Designing a minibinder against a DUF674 domain

A proline in one of the target's helices sits amid the binding site, with leucines and valines around it and charged residues toward the edges. The target is a DUF674 domain-containing protein from Pentapetalae, and the binder is an 87-residue helical miniprotein.

Target sequence: MASSLGTVGLKLVIDTKGKMVLYAEARKDFVDFLFNILSLPVGTVTRLLPKQDILGCLGELKEGLENLCSSYIEPSTNKDALLKLFVGISSLSLLLPNLESQSTNLYICKKNSCPLKLGNTPNTRFSSCNHFMRLRLNVANISNTDQQASGVGFVKAVATYMVMDNLIVKPLATASVISLLNESGVQYVGAIEEKEVKIGTDEGLKLLKICLQSKTVLTDLFLREKVGEK

Starting binder: HSSDSEDDEEAAEEFEELIEELEENFLEDLEELNLTPKERKIFRLSFRAMAEFFRKKAKKSPPSEKDVNNLLLQWYLNKQLAREVAQ

The two are predicted to dock like this:
């Protein structure tokens, strides 16, 4: 079971004529990942800035969480804390595949933005500035503790969710789908296609980048960047 | 109530120095990246908010190894994200 969690599947509903994703049907795993974005430092800006100054679709993601009925939220989850403060450190392992595989040492340069080196070699010299420092990150402590603390996640597993192209999250319901299709102006004869896609844990950084740069995230990720193709 | 309060003070000072070093490193890296003004502002603000979170936590209790690891991980992730966005 743990070995099968290396990928997250979702079903895209695509307007083939417009070449865009109308929405995705998603389960708890994908929705939890999306809401964890709000717990990252970049997600905190949704509380600090006017909506027009927020990058990409972070505002829409926050709006979806705000509007999601509490009955879809796990009882142990403090929705208000997630919306107010930086709290999601425990979920970072989902963004960094292979971080858990070995003990990892990180080395920091005090000058210049040198690349962070991973390894167990003390006294590493940074190539761009010829300085060295030693700072050790114990990856195993971070991974195990964070996964255990966030094992419940944010939303309930029994539900299926409707994720919009701009990452607004709603419960999946027939009435919501019908309303979306009517509002989209899509002619329904032959225009709509369903496509199963998968996203691995190592694509988390790319998804996060697109979240910061676009309001058509699912379209950009799955149709333009073609993530999840075999 | 133990005499370990001097060790706690040293740990807090080292943690604050680490925060300052990581912030300087991040802001310097950020200025060299090909980012829009809006993107640069967002990353600057987000890192400052993260640093303030750790400062506030360190005022409530002495920073632990977990606090140091979390700070380093957040610094690493924010650097990687900014570099990815700049591409």
């Amino acid at each position: 079971m743990a070995s099968s969690l290396g990928t997250v599947g979702l079903k895209l509903v695509i307007d083939t004529k417009g070449k865009m994703v109308l929405y995705a049907e998603a389960r708890k795993d994908f929705v939890d990942f999306l809401f964890n974005i709000l717990s990252l430092p970049v997600g905190t800006v949704t509380r600090l800035l006017p909506k027009q100054d927020i990058l990409g679709c972070l505002g829409e993601l926050k709006e979806g969480l705000e509007n999601l009925c509490s009955s879809y939220i796990e009882p142990s989850t403090n929705k208000d804390a997630l919306l107010k403060l930086f709290v999601g450190i425990s979920s970072l392992s989902l963004l960094l595949p292979n971080l858990e595989s070995q003990s990892t040492n990180l080395y920091i340069c005090k000058k210049n933005s040198c690349p962070l080196k991973l390894g167990n070699t003390p006294n590493t010299r940074f190539s761009s500035c010829n300085h060295f420092m030693r700072l050790r990150l114990n990856v195993a402590n971070i991974s195990n503790t964070d996964q255990q603390a966030s094992g419940v996640g944010f939303v309930k597993a029994v539900a299926t969710y409707m994720v919009m192209d701009n990452l607004i999250v709603k419960p999946l319901a027939t009435a919501s789908v019908i309303s979306l299709l009517n509002e989209s102006g899509v002619q329904y004869v032959g225009a709509i296609e369903e496509k199963e896609v998968k996203i691995g844990t190592d694509e988390g950084l790319k998804l996060l980048k697109i979240c910061l740069q676009s309001k058509t995230v699912l379209t950009d990720l799955f149709l333009r960047e073609k993530v999840g193709e075999k | 109530h133990s005499s370990d309060s001097e060790d706690d003070e040293e740990a807090a000072e080292e943690f604050e120095e680490l925060i300052e070093e990581l912030e300087e490193n991040f802001l310097e890296d950020l200025e060299e990246l090909n980012l829009t003004p809006k993107e640069r502002k967002i990353f600057r603000l987000s890192f400052r908010a993260m640093a303030e979170f750790f400062r506030k936590k360190a005022k409530k209790s002495p920073p632990s190894e977990k606090d140091v690891n979390n700070l380093l991980l957040q610094w690493y992730l924010n650097k990687q994200l900014a570099r990815e966005v700049a591409q």

Every structure and verdict here comes from computed predictions of the interface, not from measurements of affinity. Each mutant is made from the running best and compared with it, and all changes are to the binder.

1. What does I42Y do in the binder's second helix, where I42 rests on target V45 and L55? The mutant is expected to be a stronger binder and becomes the running best. Y42 spreads across target V42, V45, L49, I54, L55 and L58, and it and binder S46 both hydrogen-bond to the backbone of target V42. The ring probably fills this hydrophobic hollow more fully, while its hydroxyl finds a polar partner.

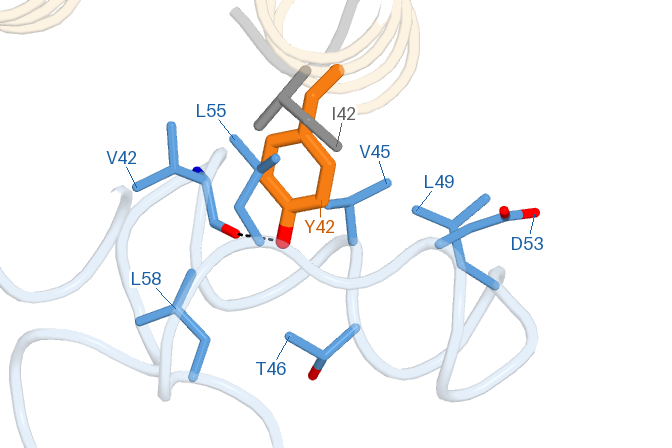
I42Y is shown near target V42, V45, L49, L55 and L58, with the old side chain gray, the new one orange and the target's residues blue. These views use one predicted model apiece and draw its polar contacts as dashes; the text goes by what most predictions agree on, which may be fewer bonds.

2. How do Y42I and V85I fare together, when Y42 occupies that hollow and V85, in the third helix, only grazes target K209, L212 and Q213? Predicted affinity is lower, and the pair is dropped. I85 settles against target K209 and L212, but I42 reaches only L49 and L55, and the hydrogen bonds to target V42 disappear. Losing the tyrosine is the likely cost.

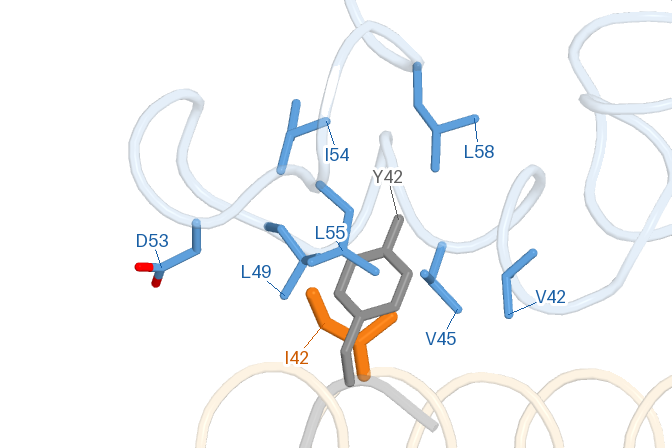
Y42I is shown with target V42, V45, L49, I54, L55 and L58.

3. In the first helix, E21 forms a salt bridge with target K110 and L22 brushes target L135. What follows from E21K with L22Y? Predicted binding is about the same, so neither is kept. K21 lies against target N112, Y22 skims I108, and binder N25 loses its hydrogen bonds to K110 and N112. This polar edge seems able to rearrange at little net cost.

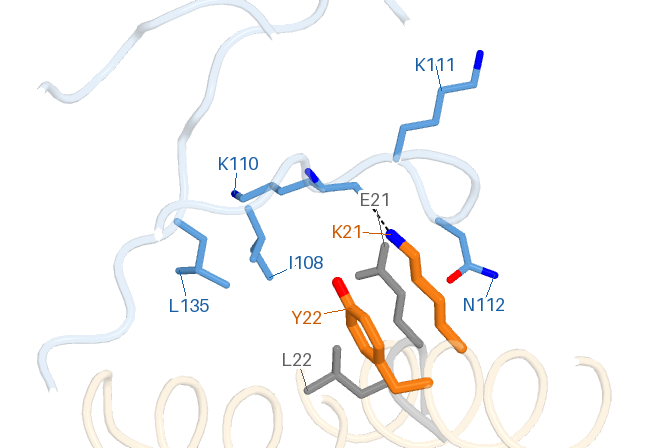
E21K and L22Y are shown with target I108, K110, N112 and L135.

4. What if Y42I, in the hollow, is paired with N70K, where third-helix N70 touches target V87? This is expected to reduce affinity, and the running best stands. K70 contacts target T145 instead, while I42 keeps V45, L49 and L55 but cannot make the tyrosine's hydrogen bond. The shared change in mutants 2 and 4 points to position 42 as the cause.

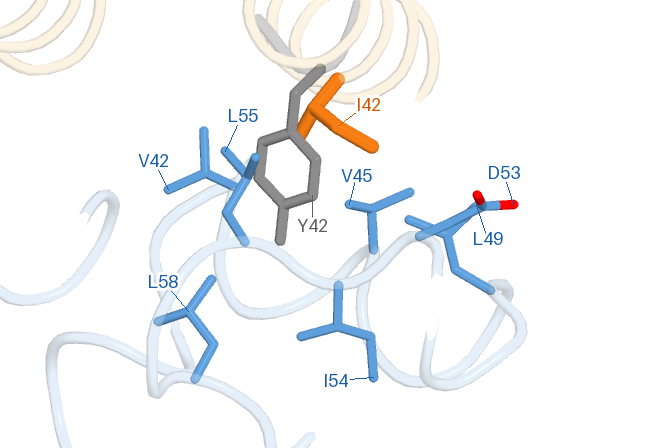
Y42I is shown among target V42, V45, L49, L55 and L58.

5. What happens when Y42K puts lysine in place of the ring lying between target V42 and L55? Predicted binding is far weaker, and tyrosine stays. No reliable bound arrangement emerges, so new contacts cannot be read. Burying a charge among leucines and valines is probably too costly.

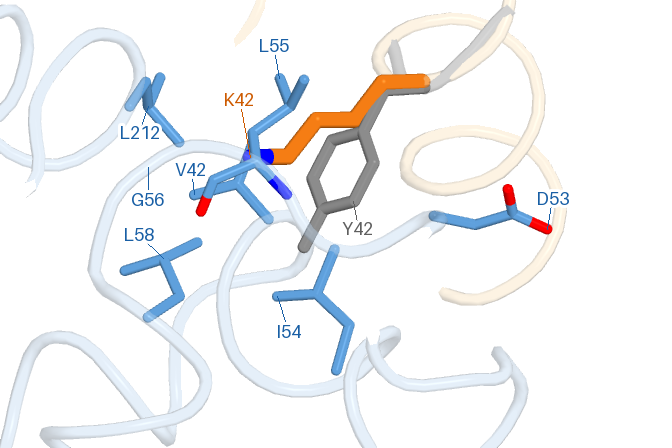
Y42K, laid onto the earlier design's pose, is shown with target V42, I54, L55 and L58.

6. Second-helix E39 leans on target L55. How does E39N compare? The mutant is expected to be a weaker binder and is set aside. N39 hardly reaches the leucine, which suggests that glutamate's longer carbon stem provides useful packing, although a role for its charge cannot be excluded.

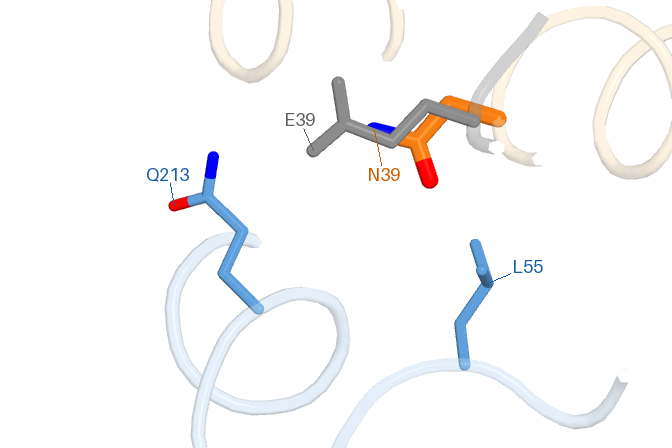
E39N is shown beside target L55 and Q213.

7. Third-helix N69 sits against target L137 and N138 and hydrogen-bonds to the N138 backbone. What is the effect of N69F? Predicted affinity is much lower, and the change is discarded. The model cannot place this binder with confidence. Phenylalanine cannot make that bond and may be too bulky so close to the target's strand.

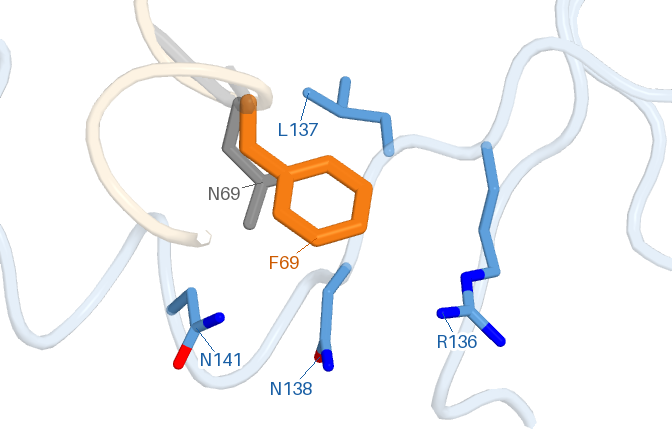
N69F, laid onto the earlier design's pose, is shown with target R136, L137, N138 and N141.

8. What does L72P do within the third helix, where L72 contacts target L135? It is expected to reduce affinity sharply, so leucine remains. P72 scarcely meets L135, the binder shifts, and binder E21 and N25 lose their links to target K110 and N112. Proline lacks the backbone NH that a helix needs, so a distorted helix plausibly explains these wider losses.

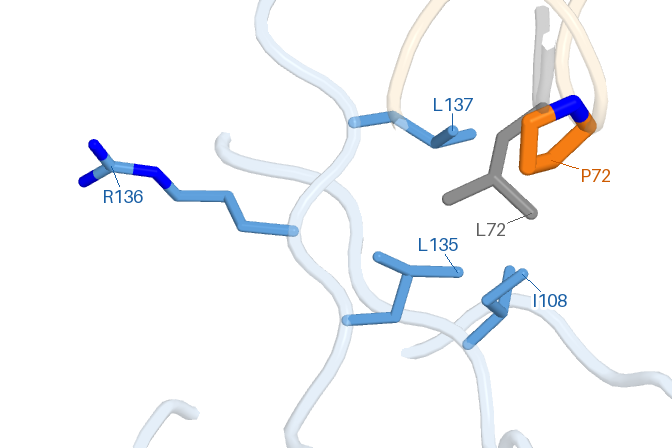
L72P is shown with target I108, L135, R136 and L137.

9. E39 touches target L55, while third-helix E84 lies on L205 and K209, with a hydrogen bond from its backbone to K209. How does E39M with E84R turn out? The mutant is expected to be a far weaker binder and is not kept. The binder repositions, putting M39 on target L212 and R84 on L96 and L205, and its salt bridge to K110 breaks. Arginine may be repelled by target K209, but neither change is tested alone.

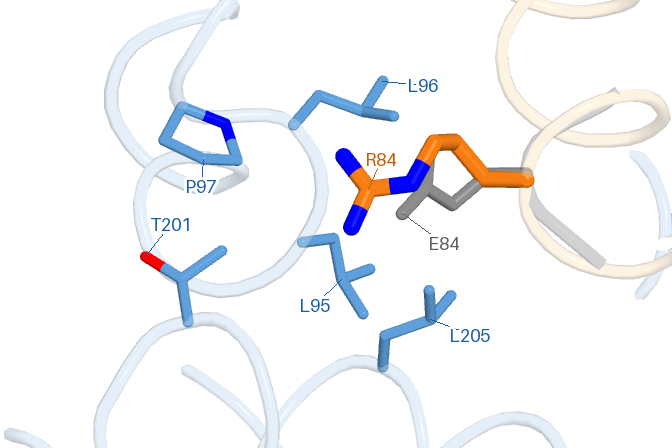
E84R is shown with target L95, L96 and L205, with the old binder laid onto the new pose.

10. Second-helix M50 covers target P41 and F86. What comes of M50W? Predicted binding is weaker, and methionine is retained. W50 touches target L40, P41 and V87, but binder S46 loses its hydrogen bonds to the backbone of P41 and V42. The large indole may prop the helix away from the surface.

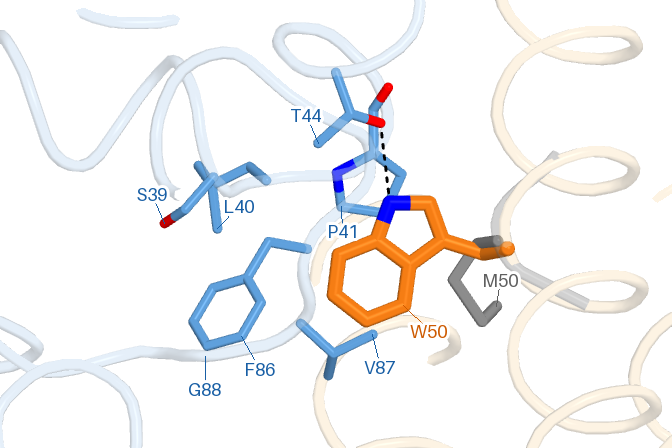
M50W is shown with target L40, P41, F86 and V87.

11. Next door, A49 makes only glancing contact with target L48. What does A49Y bring? It is expected to enhance affinity and joins the running best. Y49 lies across target T44 and L48, binder F53 gains L85, and binder E39 hydrogen-bonds to Q213. Covering surface that alanine leaves open apparently outweighs the loss of the S46 hydrogen bonds and of M50's contact with target F86.

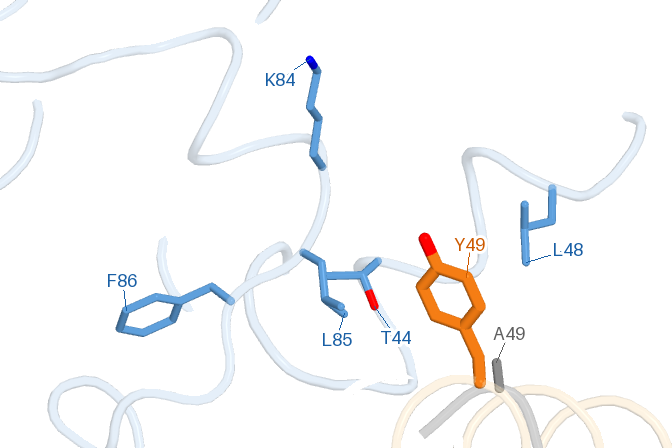
A49Y is shown with target T44, L48, L85 and F86.

12. Second-helix K57 has no consistent partner, and third-helix N78 rests on target P41. What do K57R and N78L do together? Predicted affinity is higher, and both are carried forward. R57 forms a salt bridge with target D146, L78 stays on P41, and binder E65 gains a salt bridge with R136. Arginine's reach and leucine's better match to the nonpolar proline ring could each contribute, and their shares are unknown.

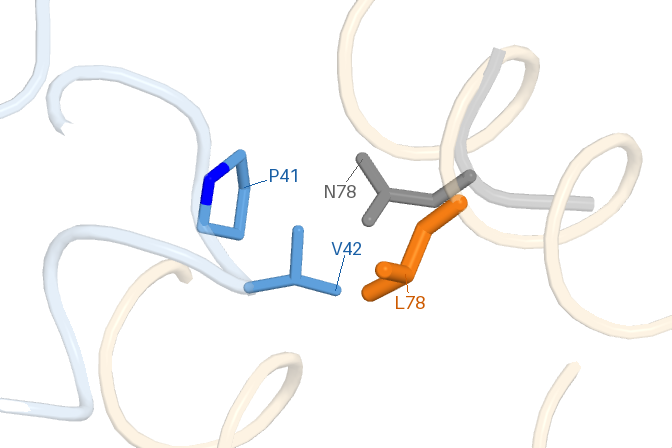
N78L is shown against target P41 and V42.

13. In the third helix, K79 hydrogen-bonds to target N112 and touches L116, while L81 nestles among V42, L208, K209 and L212. What about K79Y with L81I? Predicted binding is essentially unchanged, and the running best stays. Y79 rests on target N112 and I81 keeps only L208. A new salt bridge from binder D29 to target K111 may help offset the lost contacts.

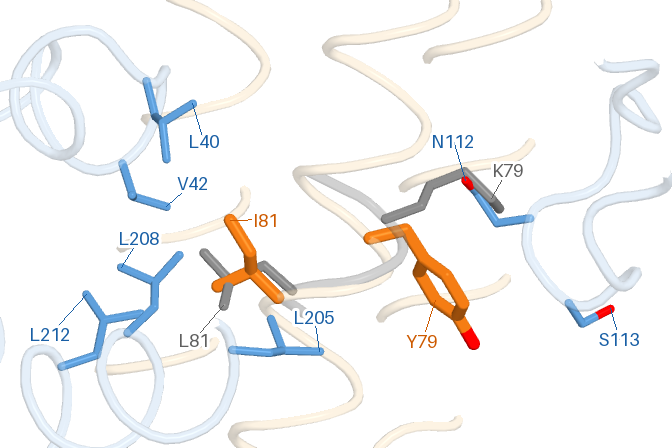
L81I and K79Y are shown with target V42, N112, L208 and L212.

14. How does M50L fare, with M50 now resting on target P41 alone? Predicted affinity is about level, so the change is not adopted. L50 holds the same contact, and binder Y49 gains target V45 as binder E65 loses its bonds to R136 and N141. Alongside the tryptophan result, this suggests that position 50 suits a medium-sized hydrophobic side chain.

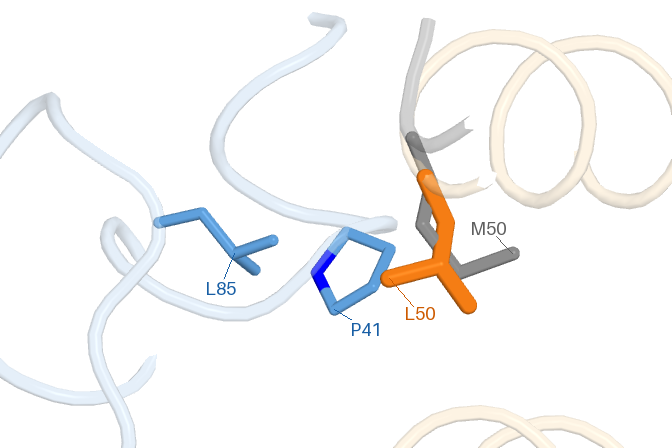
M50L is shown with target P41 and L85.

15. Third-helix Q80 lies between target L116 and L205. What does Q80R do there? The mutant is expected to bind about as well, and glutamine stays. R80 touches the same leucines, probably because both side chains offer a carbon stem for packing and a polar tip that can face water.

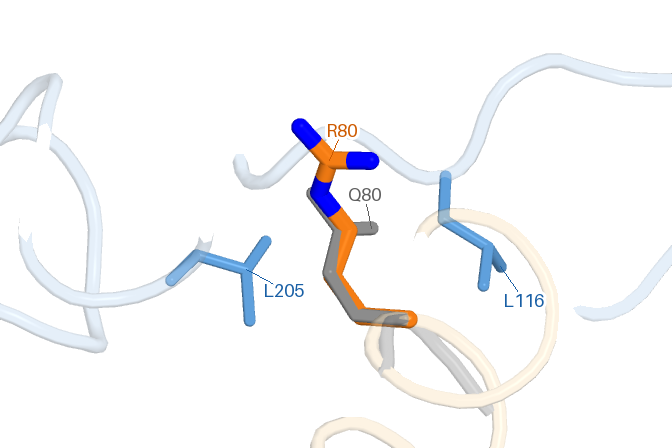
Q80R is shown with target L116 and L205.

16. What results from E21D with E84F, given that E21 pairs with target K110 and E84 lies on L205 and K209? The pair is expected to reduce affinity and is left behind. D21 touches target L116 and loses the salt bridge, while F84 keeps only its packing against K209. Since mutant 3 tolerates losing that bridge, position 84 is the likelier cause, though this is not isolated.

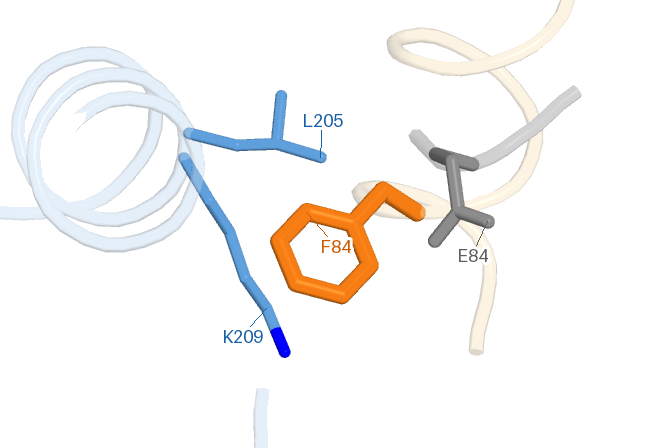
E84F is shown with target L205 and K209.

17. N69 contacts target L137, N138 and I142, and third-helix Y76 spans L96, I108, L116 and L118. What happens with N69A and Y76K? Predicted affinity shows no clear change, and neither is kept. The binder shifts, leaving A69 on target I142 and K76 only grazing L99, Q102 and T104. Binder N70 and L73 gain target I89, but the contacts do not readily explain why so much loss is tolerated.

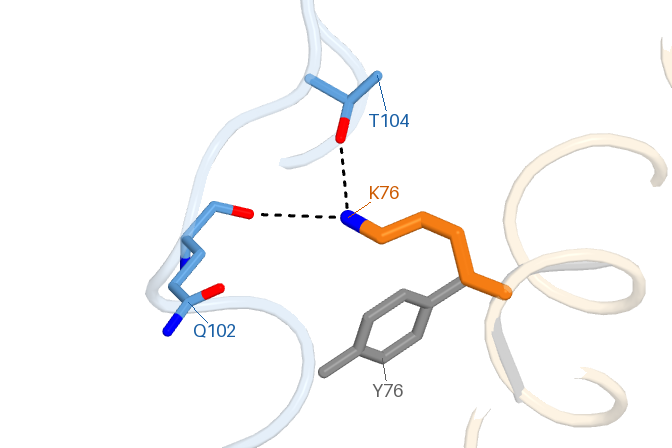
Y76K is shown with target Q102 and T104, with the old binder laid onto the new pose.

18. Second-helix F53 sits on target L85. What is the effect of F53E? Predicted binding stays much the same, and phenylalanine remains. E53 finds no lasting partner, while binder S46 and L77 gain target V45 and L92. The ring's contact seems peripheral, and glutamate can presumably turn toward water.

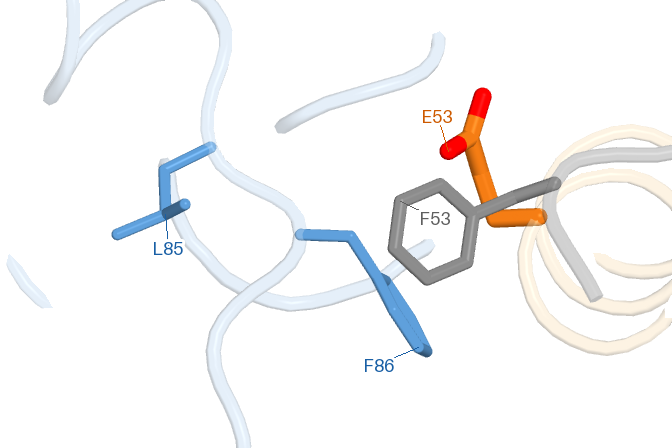
F53E is shown with target L85 and F86.

The best design overall is mutant 12, which carries I42Y, A49Y, K57R and N78L and is expected to be a far stronger binder than the start, with a confidently modelled interface.

Final binder: HSSDSEDDEEAAEEFEELIEELEENFLEDLEELNLTPKERKYFRLSFRYMAEFFRKRAKKSPPSEKDVNNLLLQWYLLKQLAREVAQ

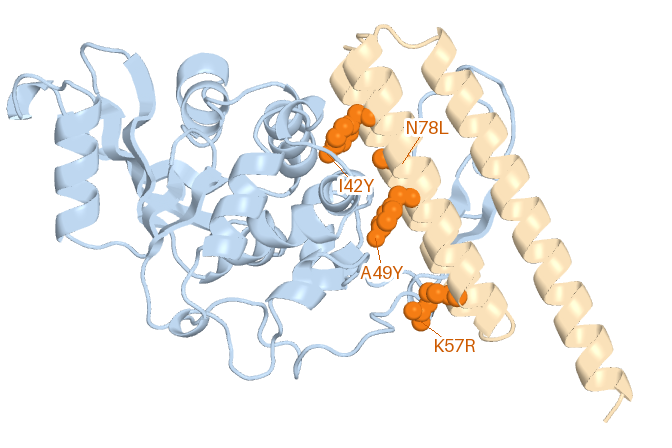
The whole final complex is shown with the target pale blue, the binder pale orange and the side chains that differ from the start as orange spheres.

The predictions favor a binder that covers the hydrophobic surface of the target's helix around P41 to L49. The clearest preferences are tyrosine at binder position 42, filling the hollow and hydrogen-bonding to the backbone of target V42, and tyrosine at 49, over target T44 and L48. Around target P41, they favor methionine or leucine at binder 50 and leucine at 78, the latter supported only together with arginine at 57, which reaches target D146. Glutamate is best retained at binder 39 and, less certainly, at 84, while positions 21, 53 and 80 appear more forgiving.

The predictions argue against lysine or a return to isoleucine at binder 42, asparagine at 39, bulky rings at 50 or 69, and proline at 72 within the third helix.